Engineer: A helix-borne tryptophan stands out in the site on our target, a STAS/SEC14 domain-containing protein from an Acidobacteriota bacterium.

The target is: MVTMSSQLVWSEFPIEDRIRFIAHKGKQILLVDLSHCTAAELEKISRLVPSYVSTQPRGSILLLADFTGVAFDRSGITRLKEATVLDRPYLKRSAWVGTENLPKVFYEHMKTFSQRDLPIFKTREEALDWLVAEEK

The starting nanobody, numbered sequentially, is: DVQLVESGGGLVQAGGSLRLSCAASGFTYPPVGSYWGRQAPGKGREWVSGIFAVGGITAYASSVKGRFTISRDNAKNTLYLQMNNLKPEDTALYYCAKIVIENYKKKDYWGQGTQVTVSS

Analyst: Every structure and binding effect here is computed, not measured. Each candidate is compared with its parent, the best design so far.

Engineer: Binder Tyr104, in CDR3, rests against target Phe21 and Gln28. What does Y104N do?

Analyst: Predicted binding is weaker, and no reliable pose emerges. A small amide probably cannot replace a ring against the target's phenylalanine.

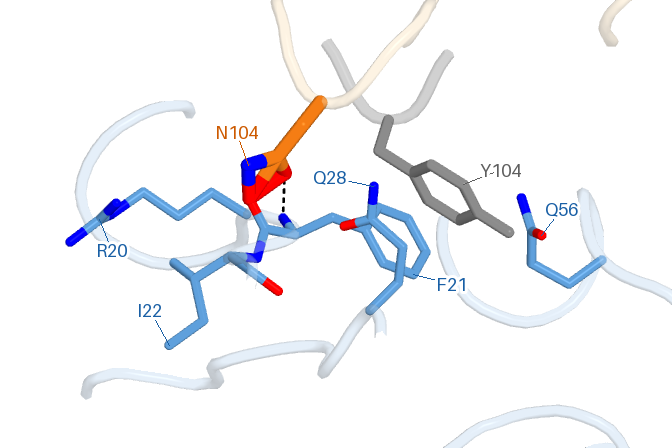
Y104N is shown near target Phe21 and Gln28, with the old side chain gray, the new one orange and target residues blue. The close-ups each come from a single predicted structure, whose polar contacts are dashed; only those that persist from model to model count as bonds in the text.

Engineer: And A59Y/I101V? CDR2's Ala59 touches target Phe13, and CDR3's Ile101 touches target Phe21.

Analyst: This is a far better predicted binder and becomes the parent. The pose shifts: Tyr59 grazes target Lys44, Arg47 and Leu48, while Val101 keeps Phe21 and gains target Thr55, which binder Val32 loses. Binder Ala53 adds a backbone hydrogen bond to target Ser51. The gain may come from this reseating, but neither substitution can be credited alone.

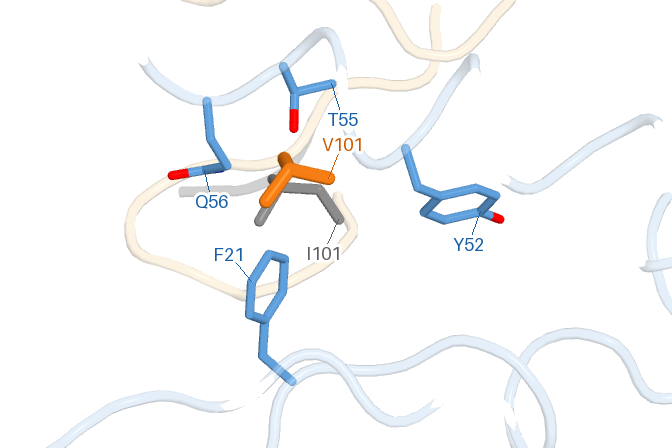
I101V is shown with target Phe21 and Thr55.

Engineer: What about I99W, where CDR3's Ile99 just brushes target Trp10?

Analyst: It is inferior by the score. Trp99 meets Trp10 and binder Tyr59 reaches target Lys44, but binder Pro30 and Val101 lose target Thr55. The bulky indole may disturb the neighbouring fit.

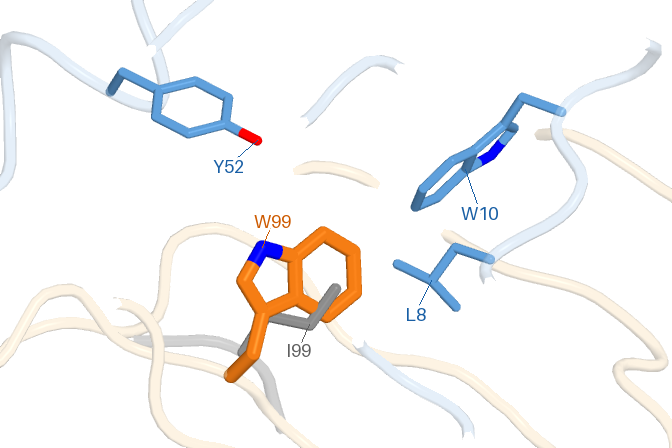
I99W is shown with target Leu8, Trp10 and Tyr52.

Engineer: In V32E/A53H, CDR1's Val32 starts against target Ser51 and Tyr52, and CDR2's Ala53 has that backbone bond to Ser51. What happens?

Analyst: Predicted binding is far weaker, with no dependable pose. A buried charge or crowding against the target helix could be responsible.

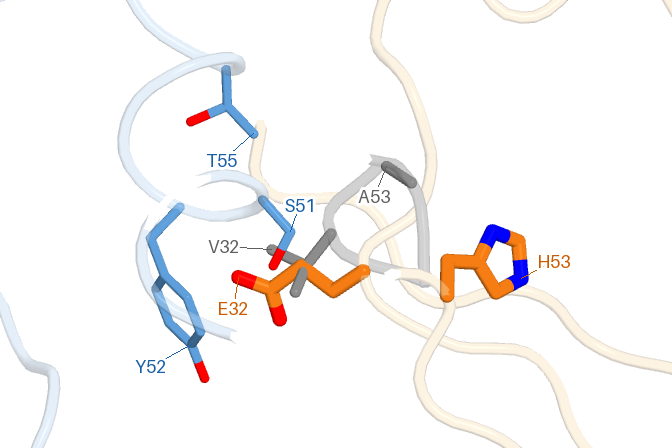
V32E/A53H is shown with target Ser51, Tyr52 and Thr55.

Engineer: How does Y104R fare, replacing the tyrosine beside target Phe21 and Gln28?

Analyst: It is a far poorer predicted binder and cannot be placed with confidence. A flexible, charged side chain seems ill suited to that aromatic patch.

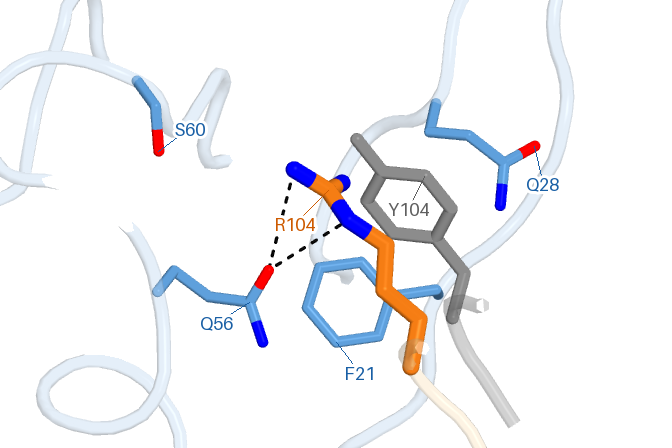
Y104R is shown with target Phe21, Gln28 and Gln56.

Engineer: F52M/Y104V changes that same tyrosine and CDR2's Phe52, which lies against target Trp10 and Leu48. What results?

Analyst: The candidate is far inferior by the score, and its placement is uncertain. Losing both rings plausibly removes too much packing surface, though their shares cannot be separated.

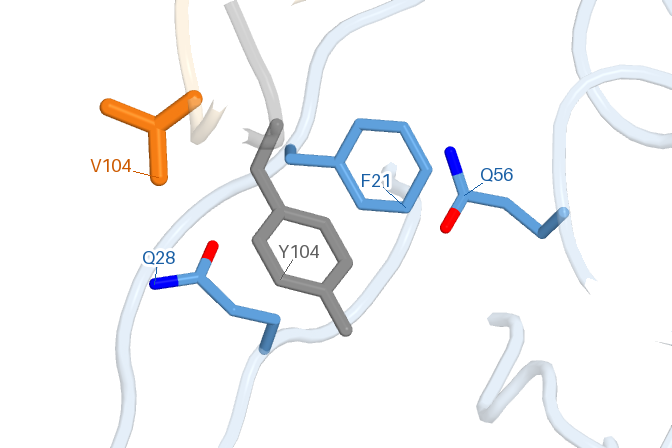
Y104V is laid onto the parent's pose beside target Phe21 and Gln28.

Engineer: And F52I/V101T? Phe52 contacts target Trp10 and Leu48, and Val101 contacts target Phe21 and Thr55.

Analyst: Predicted binding is far weaker, again without a trustworthy pose. Isoleucine may fit the ring's space badly, or threonine's hydroxyl may be unwelcome beside Phe21.

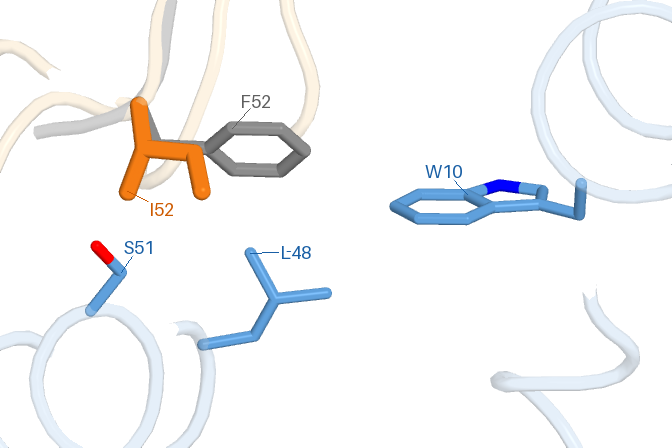
F52I is laid onto the parent's pose beside target Trp10 and Leu48.

Engineer: What of Y104F/D108Y? Tyr104 sits on target Phe21 and Gln28, while CDR3's Asp108 hardly reaches target Ser5.

Analyst: It is about level by the score, so the parent stays. In a shifted pose, Phe104 keeps those partners and adds target Gln56, Ser60 and Ile61, while Tyr108 skims target Thr3, Trp10, Glu16 and Asp17. Binder Tyr35 gains a hydrogen bond to target Glu16, but Ala53 loses its bond to target Ser51. Such trades may cancel out.

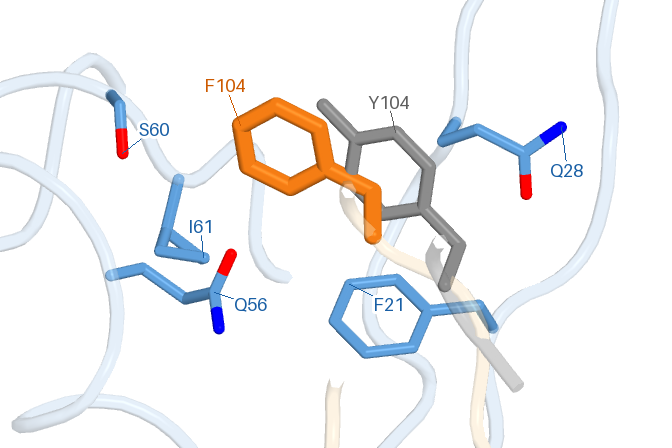
Y104F is shown with target Phe21, Gln28, Gln56, Ser60 and Ile61.

Engineer: What does D108Y do alone, at that aspartate near target Ser5?

Analyst: Predicted binding is stronger, and this becomes the parent. Tyr108 only grazes target Val2 and Glu16, but the pose moves. Binder Lys106 bonds to the backbone of target Ile19, and binder Phe52 exchanges target Trp10 for Arg47. Removing a negative charge near the target's acidic residues may help. The comparison also suggests that Y104F offsets this benefit.

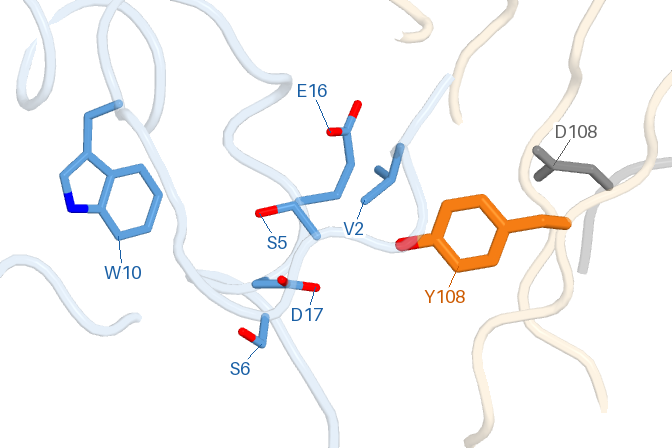
D108Y is shown with target Val2, Ser5, Glu16 and Asp17.

Engineer: Now Phe52 touches target Arg47 and Leu48, and Val101 touches target Phe21, Tyr52 and Thr55. How does F52W/V101I compare?

Analyst: Predicted binding is about the same, and neither substitution is kept. The pose shifts, with Trp52 against target Leu48 and Ser51, and Ile101 retaining Phe21 and Thr55. The extra bulk appears tolerated without net benefit.

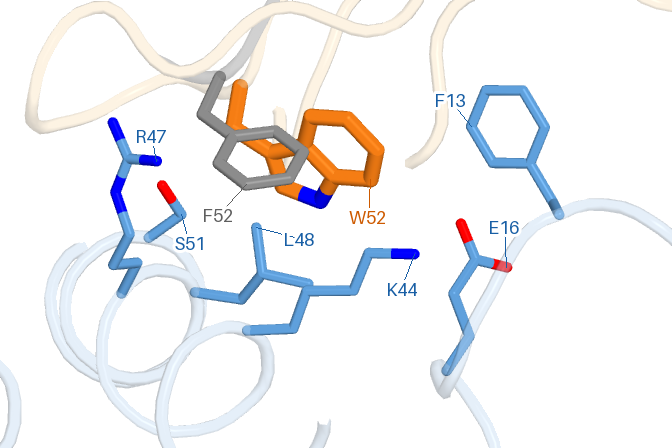
F52W is shown with target Arg47, Leu48 and Ser51.

Engineer: And V101I by itself, facing target Phe21, Tyr52 and Thr55?

Analyst: It is a comparable predicted binder, so valine stays. Ile101 keeps the same partners, although binder Val32 loses target Ser51. Either branched hydrophobic residue seems to serve.

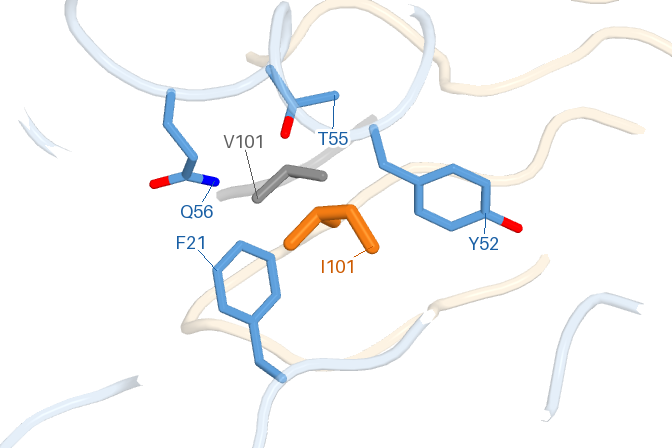
V101I is shown with target Phe21, Tyr52 and Thr55.

Engineer: In this parent, Tyr59 leans on target Lys44 and Ile99 on target Glu16. What follows from Y59A/I99L?

Analyst: Predicted binding is weaker. In an altered pose, Ala59 touches target Phe13 and Leu99 scarcely reaches target Tyr52, while binder Trp47 loses Phe13. The tyrosine may help set the binder's orientation, but this pair does not isolate it.

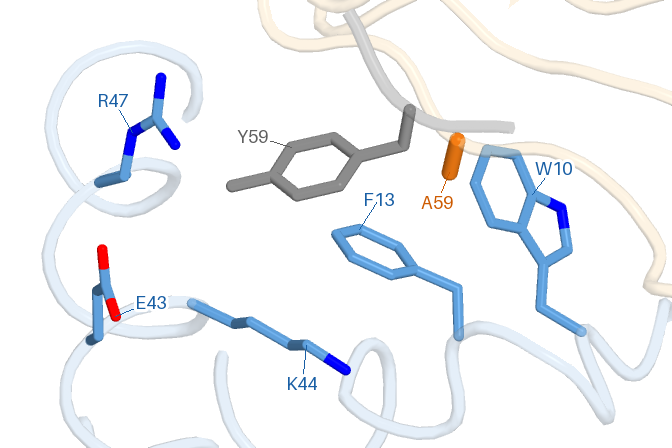
Y59A is shown with target Phe13 and Lys44.

Engineer: How about F52W/V54Q? Phe52 meets target Arg47 and Leu48, and CDR2's Val54 covers target Pro50 and Ser51, with a backbone bond to the serine.

Analyst: That is a poorer predicted binder. Trp52 contacts target Phe13 and Leu48, while Gln54 keeps valine's contacts and adds a hydrogen bond to target Ser54. These contacts do not explain the decline.

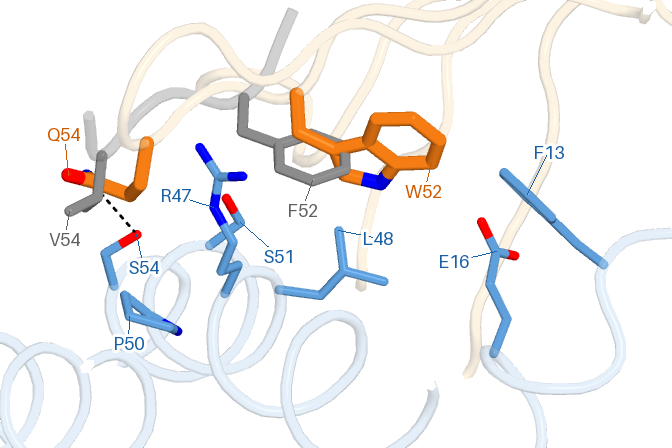
F52W/V54Q is shown with target Phe13, Leu48, Pro50, Ser51 and Ser54.

Engineer: And F52W/I99L, with Phe52 starting on target Arg47 and Leu48, and Ile99 on target Glu16?

Analyst: It is superior by the score and becomes the parent. Trp52 lies against target Phe13, Glu16, Leu48 and Ser51 and hydrogen-bonds to Glu16, while Leu99 meets target Tyr52. The shifted pose brings framework Arg45 and Trp110 onto target Trp10. Leucine may leave Glu16 free for the indole NH. Neither substitution brings a gain in its other pairings, so they may depend on each other.

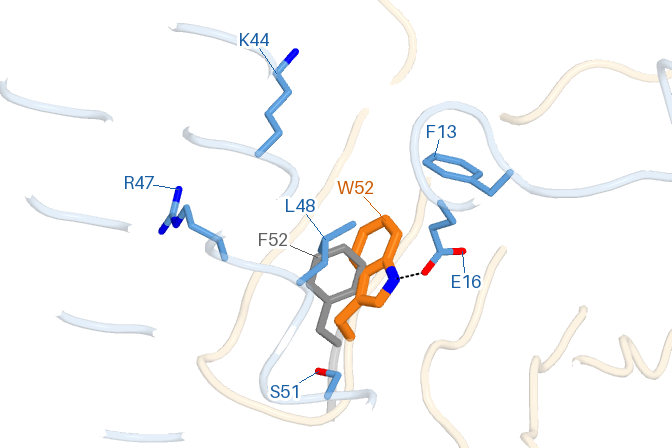
F52W is shown with target Phe13, Glu16, Leu48 and Ser51.

Engineer: Tyr104 still adjoins target Phe21 and Gln28. What does Y104H give?

Analyst: Predicted binding is weaker. His104 retains both partners and hydrogen-bonds to target Gln56, but its smaller, more polar ring probably packs less well.

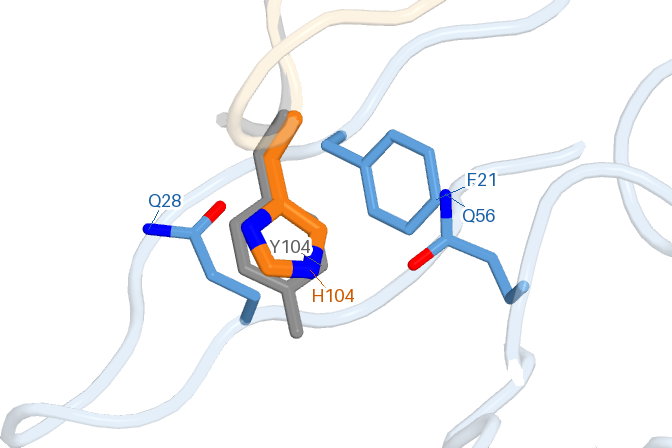
Y104H is shown with target Phe21, Gln28 and Gln56.

Engineer: Tyr108 now rests on target Glu12 and hydrogen-bonds to target Glu16 and the Phe13 backbone. What about Y108E?

Analyst: It is inferior by the score. The pose shifts, and Glu108 trades those contacts for a hydrogen bond to target Trp10. As with aspartate, a negative charge probably suits this acidic stretch poorly.

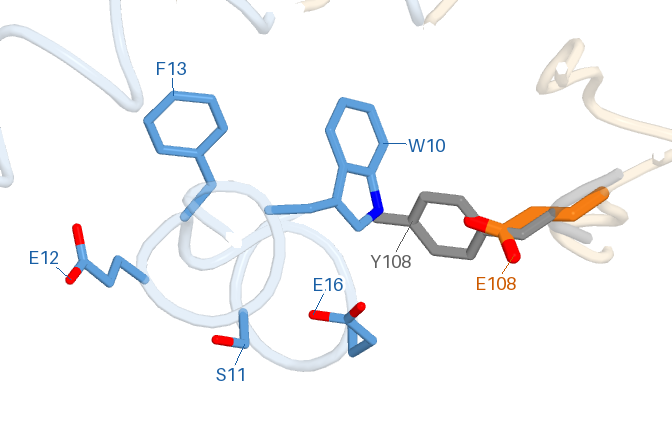
Y108E is shown with target Trp10, Glu12, Phe13 and Glu16.

Engineer: Which design comes out on top?

Analyst: The one carrying F52W/A59Y/I99L/I101V/D108Y, a far better predicted binder than the start, with a confidently modelled interface.

Its sequence is: DVQLVESGGGLVQAGGSLRLSCAASGFTYPPVGSYWGRQAPGKGREWVSGIWAVGGITYYASSVKGRFTISRDNAKNTLYLQMNNLKPEDTALYYCAKLVVENYKKKYYWGQGTQVTVSS

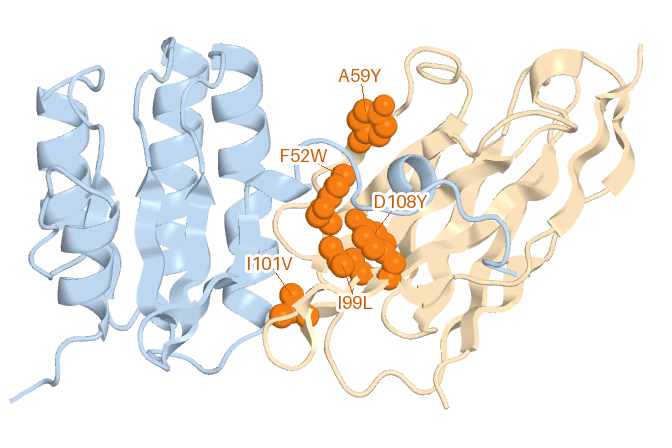
The final complex shows the target in pale blue and the binder in pale orange, with side chains that differ from the start as orange spheres.

Engineer: What does this target want from a binder?

Analyst: The predictions favor aromatic side chains at the main contacts. In CDR3, that means Tyr104 against target Phe21 and Gln28, and Tyr108 beside target Glu12 and Glu16. In CDR2, Trp52 spans target Phe13 and Leu48 and bonds to Glu16 when paired with binder Leu99. Binder Tyr59 also seems worth keeping, and position 101 accepts valine or isoleucine.

The best model holds the target helix around Ser51 with the binder's small Val32, Ala53 and Val54, while binder Lys106 forms a salt bridge with target Glu12. The predictions disfavor acidic residues at binder position 108, tryptophan at 99, and smaller or charged residues at 104. Less certainly, because the evidence comes from paired substitutions, they also disfavor losing the ring at 52 or placing larger polar side chains at 32, 53 and 54.